A binder for the bacterial addiction module toxin RelE had to recognize a surface of mixed chemistry. At this site, a helix displayed isoleucines and alanines beside acidic side chains, while a neighboring strand offered tyrosines and further charges. Covering nonpolar groups is generally favorable, but taking water away from a charged group is costly unless a partner replaces it.

The target sequence was: MESTFDNSEKESFKYEYVELENGNIPFIKFLDSLSIIEKAEIIAAIDELLNWLNKNEIPPQNISKHLMNGIFELRVKHFNRITRSFYFYSIGKIIIFTHGFIKKTNKIDRKEIEKAIRYKNIYLKRIHNEN

The starting design, an 86-residue minibinder, was: DILKELAKVVKELMDKTKNKKLKKLLAELKSLISKVRKNGKEDDDDSKRELRKIIRKIIKALVKNDGDENEEYLEQFLDFLEKLNQ

A model of the two together, with the target as the first chain:
Amino acid sequence: MESTFDNSEKESFKYEYVELENGNIPFIKFLDSLSIIEKAEIIAAIDELLNWLNKNEIPPQNISKHLMNGIFELRVKHFNRITRSFYFYSIGKIIIFTHGFIKKTNKIDRKEIEKAIRYKNIYLKRIHNEN
Amino acid sequence: DILKELAKVVKELMDKTKNKKLKKLLAELKSLISKVRKNGKEDDDDSKRELRKIIRKIIKALVKNDGDENEEYLEQFLDFLEKLNQ
């Protein structure tokens, strides 16, 4: 009877990145532009987010919030500034990070949301063509 | 051999840290490294995913705790995380 992995290990959420047609990965470029501490803080926040998702619980809004059109934000407070990382859900318990940026104000960044929607569409077109 | 190098870093940090939660995570990672290597699963996607999961928890523990040497270990664990993501 082979049921050990099916019973005890539901497929855990994982994360991936949008890769643009030219090979650039905006989220990696964003992470590489940050200090080692700030990059580690974002990785830690992603782990916390995945822990909430794996429990089938809604993450607290100070960690993650739905914005619009299926775009969600992961908010991270660093020592001197705030970063926001935008992501969306894909099939198979995967969240896909589109990009990140340094938040200058508390106002909604409409242009950043529009960028995330464009990157989401690029990702969805790519996985459709691979099928 | 990336797992051999990771094991060296894990042992070094285990010997230095006084943080009990971090020690527990490092022991879990040490045990998983040994299991993966013994079973020849170094290239297995599920094994890499489990290794990355524990490494992320270690990074989180290092970020939350004050330590003079934490940035050096953060850099090393971030590098291992990236190498295991390929």

Every structure and binding outcome described here was predicted by computation, and none was measured.

The starting design served as the first reference, and mutations were carried forward only when a mutant replaced the reference. Its third and fourth helices faced RelE. Binder residues Ile59, Val63, Leu74, Leu78 and Leu81 gathered around target Ala40 and Ile43, while the binder's Arg56 and Lys60 reached the acidic patch of target Asp47 and Glu48.

With tyrosine in place of Arg56, in the third helix, predicted binding was far weaker. The arginine had rested against target Tyr15 and Ile43 and formed a salt bridge with target Asp47. The mutant could not be placed reliably on RelE, perhaps because a neutral ring could not replace that ion pair.

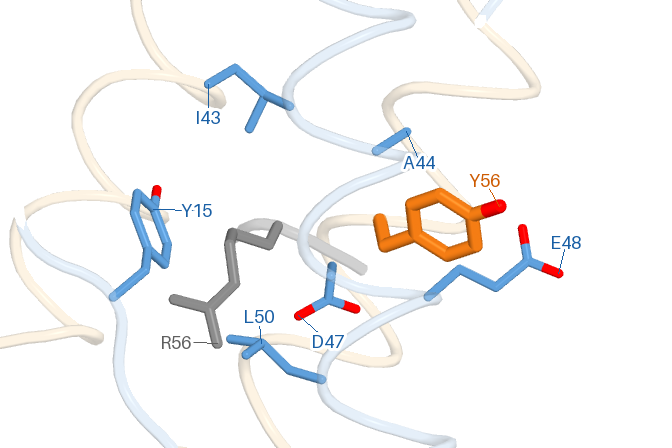
Tyrosine (orange) in place of binder Arg56 (gray), with target residues including Tyr15, Ile43 and Asp47 in blue. Here and below, any dashes link polar atoms that lie close in one sampled model; the text goes by what most predictions agree on, which may be fewer bonds.

Methionine in place of Ile59, asparagine in place of Glu75 and tryptophan in place of Leu78 together ranked far worse. The original residues, spread over both contacting helices, had covered target Ile36, Lys39, Ala40 and Ile43. No dependable complex emerged. Crowding by tryptophan was plausible, but its effect could not be separated from the others.

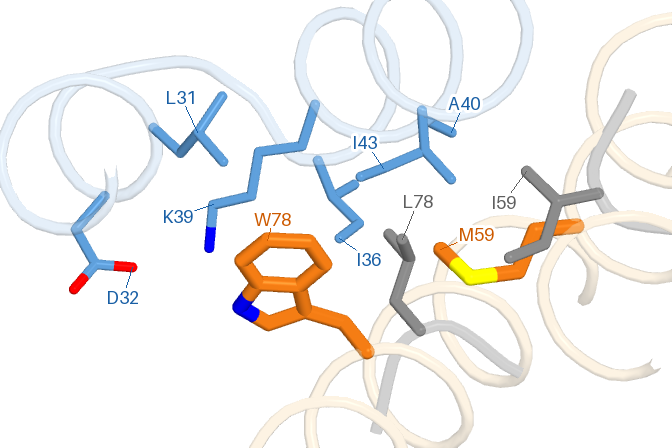
Tryptophan in place of Leu78 and methionine in place of Ile59, near target Lys39, Ala40 and Ile43.

Glutamine in place of Arg49, in the third helix, increased predicted affinity. Arginine had held a positive charge close to target Lys14, whereas neutral glutamine lay against that lysine, presumably relieving repulsion. The binder also gained a salt bridge from Lys57 to target Asp47 and a contact from Leu78 to target Ile43. This mutant became the reference.

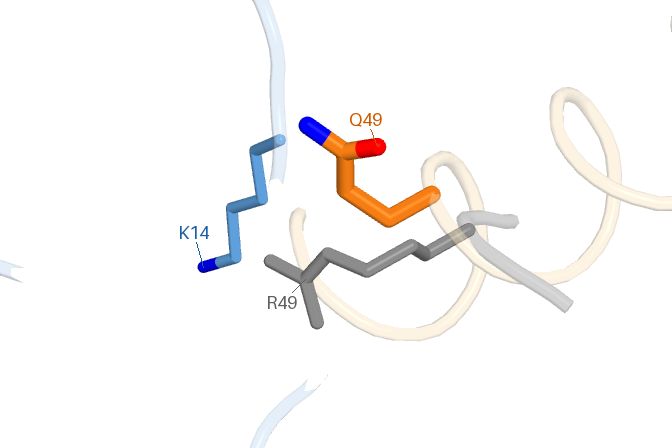
Glutamine in place of Arg49, beside target Lys14.

Valine in place of Leu78, in the fourth helix, was predicted to destabilize the complex. The shorter side chain still met target Ala40 and Ile43 but no longer reached target Lys39, and the binder shifted. Its Arg56 left target Tyr15 and Ile43, and its Lys57 lost the bridge to target Asp47. New salt bridges, from binder Asp45 to target Lys14 and binder Arg52 to target Asp47, apparently did not compensate.

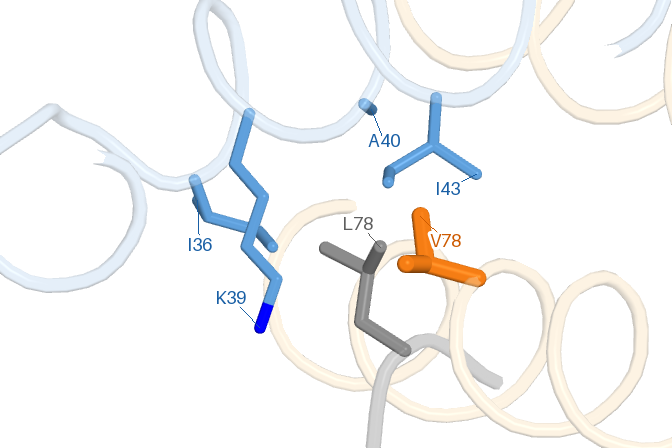
Valine in place of Leu78, with target Ile36, Lys39, Ala40 and Ile43.

A mutant with isoleucine in place of Arg56, leucine in place of Ile59 and aspartate in place of Glu71 ranked far worse. In the repositioned binder, Ile56 touched target Ala44 and Asp47 but offered no charge, Leu59 had no lasting contact, and Asp71 kept target Ile36 while losing target Ile37. Binder Lys57 and Lys60 also lost their bridges to target Asp47, although binder Arg52 gained one. Both charge pairing and nonpolar fit seemed to suffer.

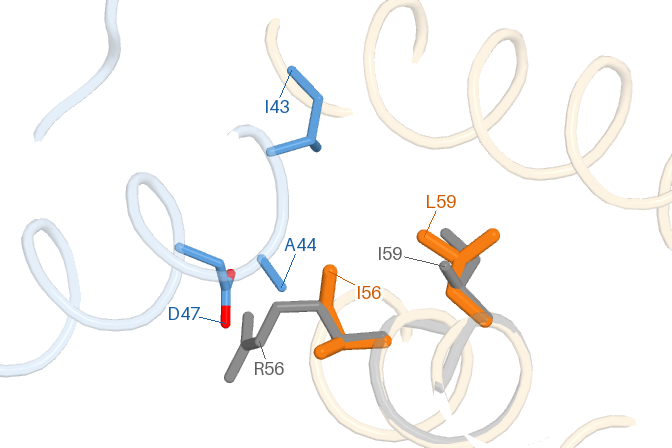
Isoleucine in place of Arg56 and leucine in place of Ile59, with the old binder laid onto the new pose near target Ile43, Ala44 and Asp47.

Predicted affinity decreased sharply with arginine in place of Lys41, isoleucine in place of Leu74 and methionine in place of Leu78. The loop lysine had made no steady contact, but both fourth-helix leucines had lain against target Ala40. The binding mode became uncertain, suggesting that hydrophobicity alone might not suffice when shape changed.

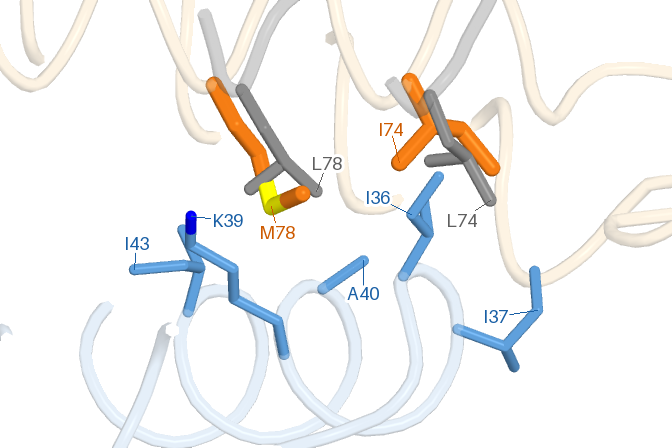
Methionine in place of Leu78 and isoleucine in place of Leu74, around target Ile36, Ala40 and Ile43.

Leucine in place of Met14, lysine in place of Asp46 and valine in place of Leu78 gave weaker predicted binding. Binder positions 14 and 46, in the first and third helices, had no regular partner before or after. Valine again lost target Lys39, and the binder moved, giving up the same Arg56 and Lys57 contacts as with valine alone, despite new contacts with target Ser12 and Lys14.

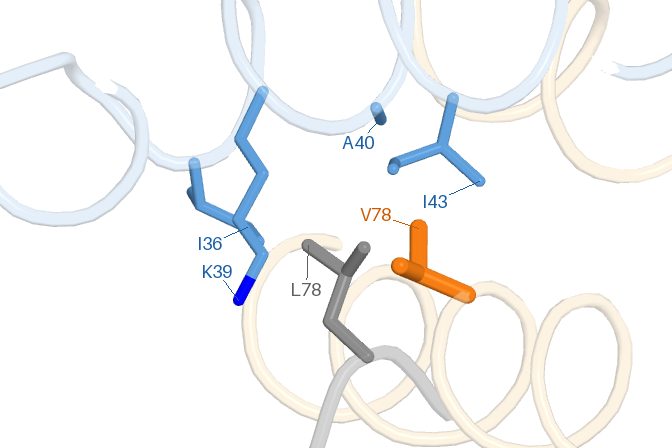
Valine in place of Leu78, facing target Lys39, Ala40 and Ile43.

The combination of serine in place of Asp44, lysine in place of Asp46 and valine in place of Leu78 ranked worse. Neither loop position 44 nor position 46 of the binder engaged RelE steadily. The shift and lost contacts recurred, pointing to the shared valine as the likely cause.

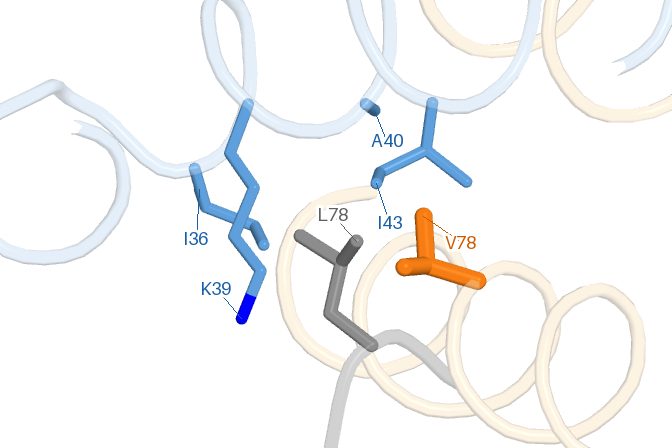
Valine in place of Leu78, shown among target Ile36, Lys39, Ala40 and Ile43.

Asparagine in place of Asp44, glutamate in place of Val63 and isoleucine in place of Glu71 were predicted to destabilize the complex greatly. Binder Val63 had touched target Ala40, and binder Glu71 had lain along target Ile36 and Ile37. No trustworthy arrangement was found. A carboxylate against the nonpolar alanine was one possible liability.

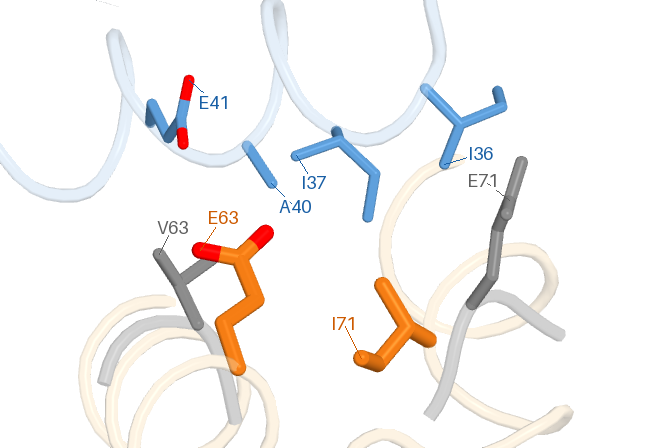
Isoleucine in place of Glu71 and glutamate in place of Val63, laid onto the earlier design's pose near target Ile36, Ile37, Ala40 and Glu41.

Asparagine in place of Lys53, in the third helix, decreased predicted affinity. The lysine had only grazed target Ser12 and Asp47, and asparagine made no consistent contact. So marginal a contact explained little, although longer-range attraction to the acidic patch may have mattered.

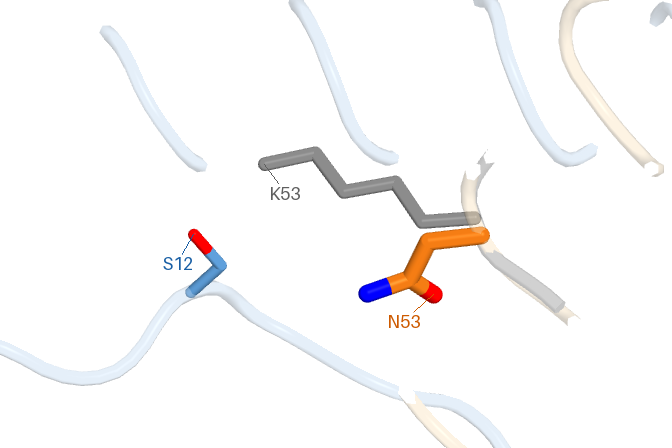
Asparagine in place of Lys53, with target Ser12.

With phenylalanine in place of Lys35, leucine in place of Asp46 and phenylalanine in place of Val63, the design ranked far worse. Of these binder residues, only Val63 had steadily touched RelE, at its Ala40. A ring might have been too large there, but the mutant yielded no reliable structure in which to check this.

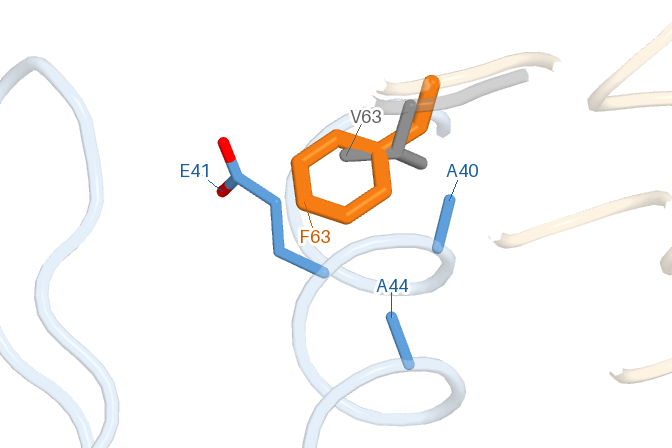
Phenylalanine in place of Val63, near target Ala40, Glu41 and Ala44.

With phenylalanine in place of Glu82, in the fourth helix, predicted binding was weaker. The mutation removed a like charge near target Asp32 and set a ring against target Ile28, Leu31 and Lys39. Both changes looked favorable, so the contacts did not explain the result.

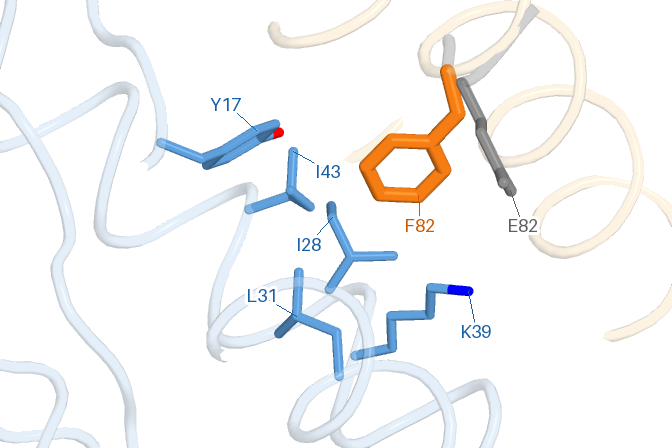
Phenylalanine in place of Glu82, with target Ile28, Leu31 and Lys39.

Leucine in place of Lys60, in the third helix, greatly decreased predicted affinity. Leucine preserved the contact with target Ala44 but could not form the salt bridges to target Asp47 and Glu48. The binder shifted, its Lys57 lost target Asp47, and its Ile59 and Leu81 left target Ile43. The lysine's charge thus appeared to help hold the nonpolar contacts in register.

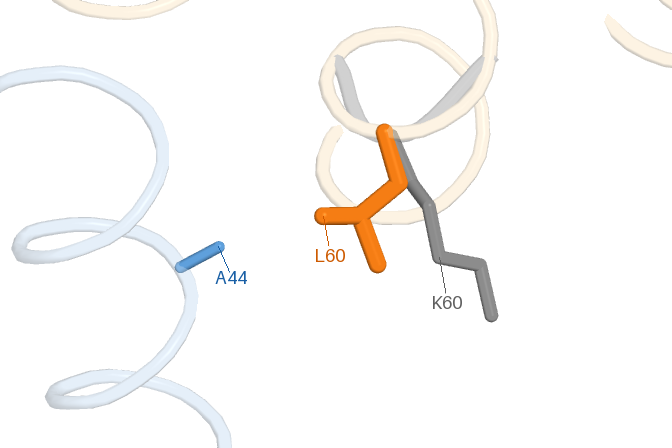
Leucine in place of Lys60, with the old binder laid onto the new pose beside target Ala44.

Aspartate in place of Glu12, alanine in place of Ser47 and tyrosine in place of Asn85 were together predicted to stabilize the complex. In the binder's terminal loop, asparagine had scarcely reached target Tyr17, whereas tyrosine rested against it and hydrogen-bonded to its backbone. The other mutations, in the first and third helices, made no steady contact. Tyrosine was therefore the likeliest contributor, though untested alone, and all three passed into the new reference.

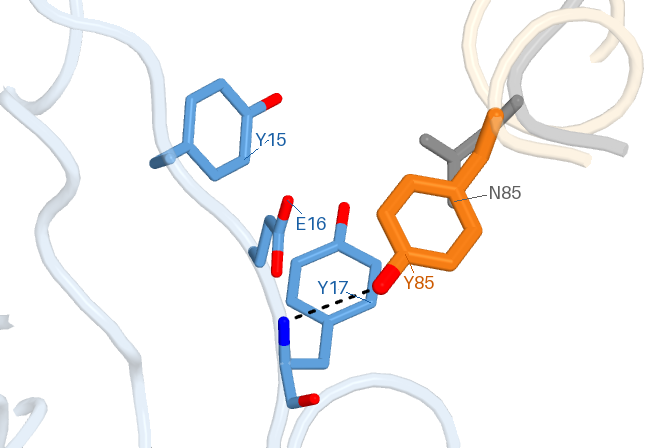
Tyrosine in place of Asn85, alongside target Tyr15, Glu16 and Tyr17.

Lysine in place of Arg56, glutamine in place of Glu71 and aspartate in place of Leu78 made predicted binding far weaker. The complex was left poorly defined. Aspartate put a charge where leucine had covered target Ala40 and Ile43, and lysine lacked arginine's flat guanidinium group. Either could have contributed, as could the change beside target Ile36 and Ile37.

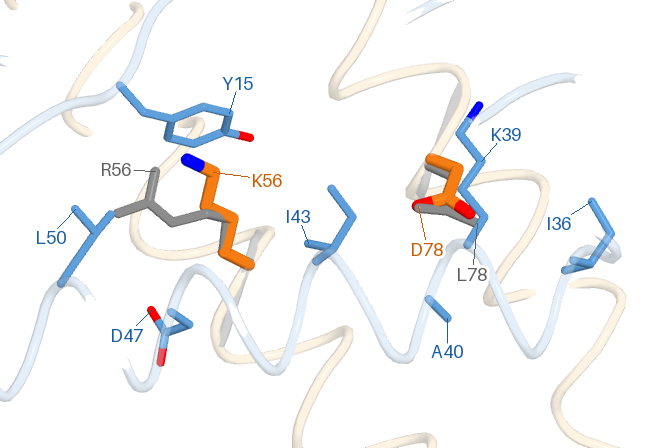
Aspartate in place of Leu78 and lysine in place of Arg56, laid onto the earlier design's pose near target Tyr15, Ala40, Ile43 and Asp47.

Threonine in place of Asp79, in the fourth helix, ranked better. Neither side chain touched RelE consistently, so the contacts offered no explanation. Removing a negative charge might have suited the acidic site from a distance. This mutant became the reference.

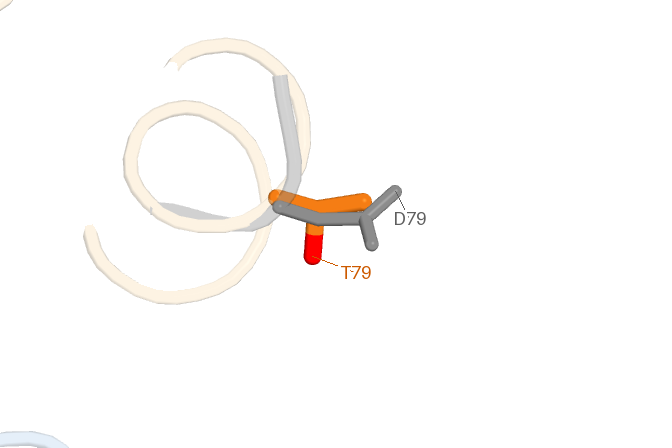
Threonine in place of Asp79, with no target residue close enough to be drawn.

Phenylalanine in place of Ile59, in the third helix, gave far weaker predicted binding. The isoleucine had fitted against target Ala40 and Ile43, whereas the mutant had no well-defined position on RelE. Since both side chains were nonpolar, the ring's size and shape were the probable difficulty.

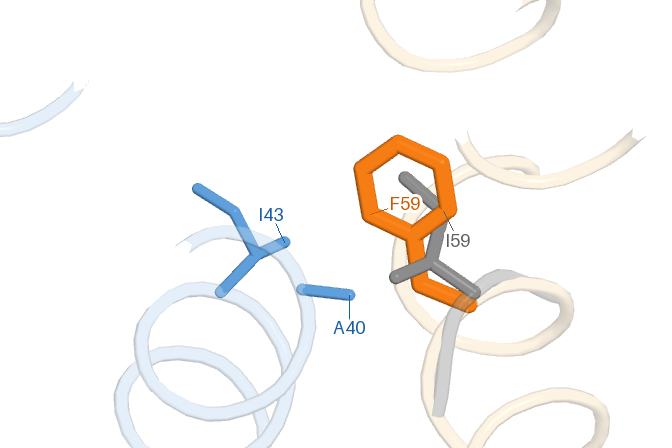
Phenylalanine in place of Ile59, laid onto the earlier design's pose beside target Ala40 and Ile43.

Glutamate in place of Arg52, in the third helix, was predicted to destabilize the complex severely. A hydrogen bond to target Tyr15 survived, and binder Glu82 gained a salt bridge to target Lys39, but binder Arg56 lost target Tyr15 and binder Tyr85 lost target Glu16. These modest changes suggested that the charge reversal itself was costly.

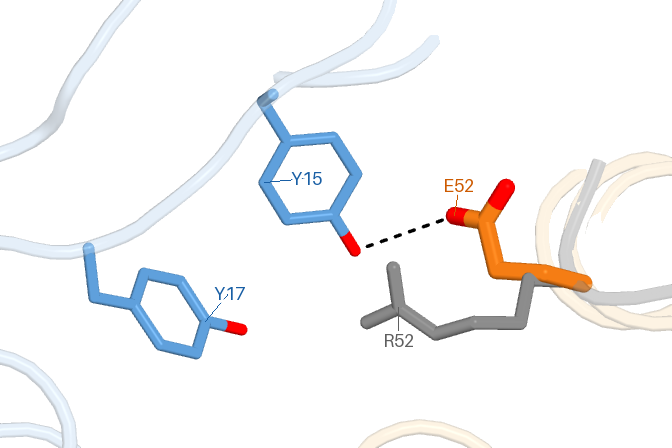
Glutamate in place of Arg52, with target Tyr15 and Tyr17.

With leucine in place of Lys60, arginine in place of Val63 and methionine in place of Glu75, predicted affinity decreased steeply. The lysine had bridged to target Asp47 and Glu48, the valine had met target Ala40 and Glu41, and the glutamate had lain on target Ile36. No convincing complex was obtained. Leucine at position 60 had been very unfavorable alone and might have sufficed to explain this result.

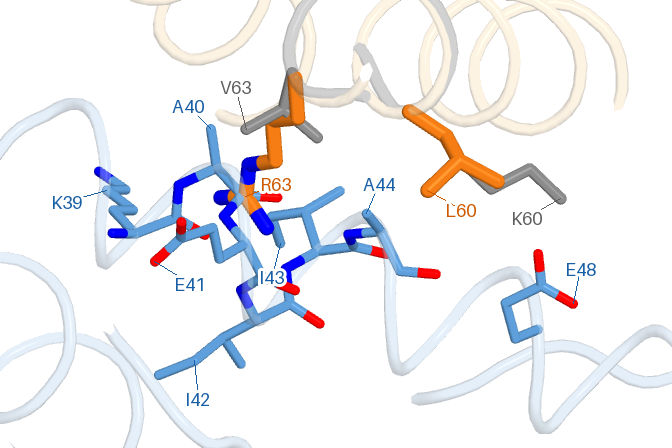
Arginine in place of Val63 and leucine in place of Lys60, laid onto the earlier design's pose near target Ala40, Glu41, Ala44 and Glu48.

The best design overall was the reference carrying Asp12, Ala47, Gln49, Thr79 and Tyr85. It ranked far better than the starting design, and its interface was predicted with confidence.

Its sequence was: DILKELAKVVKDLMDKTKNKKLKKLLAELKSLISKVRKNGKEDDDDAKQELRKIIRKIIKALVKNDGDENEEYLEQFLTFLEKLYQ

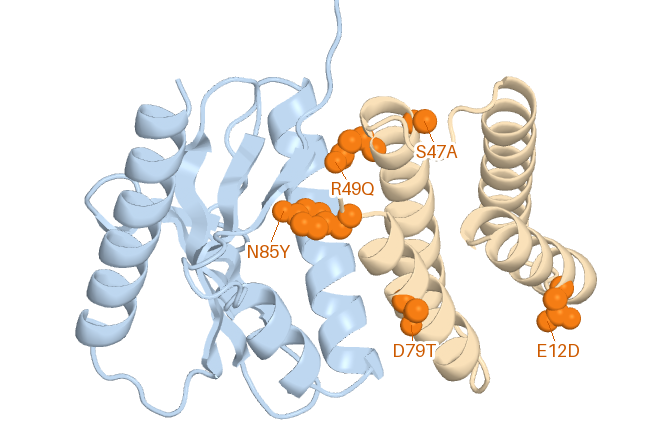
The whole final complex, with RelE in pale blue, the binder in pale orange and the side chains that differ from the start as orange spheres.

The predictions favored a closely fitted aliphatic center, with binder Ile59, Val63, Leu74, Leu78 and Leu81 over target Ala40 and Ile43. Beside it they favored long, positive side chains: binder Arg56, Lys57, Lys60 and Lys64 paired with the Asp47 and Glu48 patch of RelE, and binder Arg52 and Lys53 were also worth keeping. Along the target's strand, they preferred neutral glutamine to arginine at binder position 49, beside target Lys14, and probably tyrosine at binder position 85, against target Tyr17.

They disfavored removing the positive charge at binder positions 53, 56 or 60, reversing it at 52, shortening Leu78, and placing phenylalanine at 59 or 82. Bulky or charged side chains at binder positions 63 and 78 also accompanied much weaker predicted binding, although these were tried only alongside other mutations.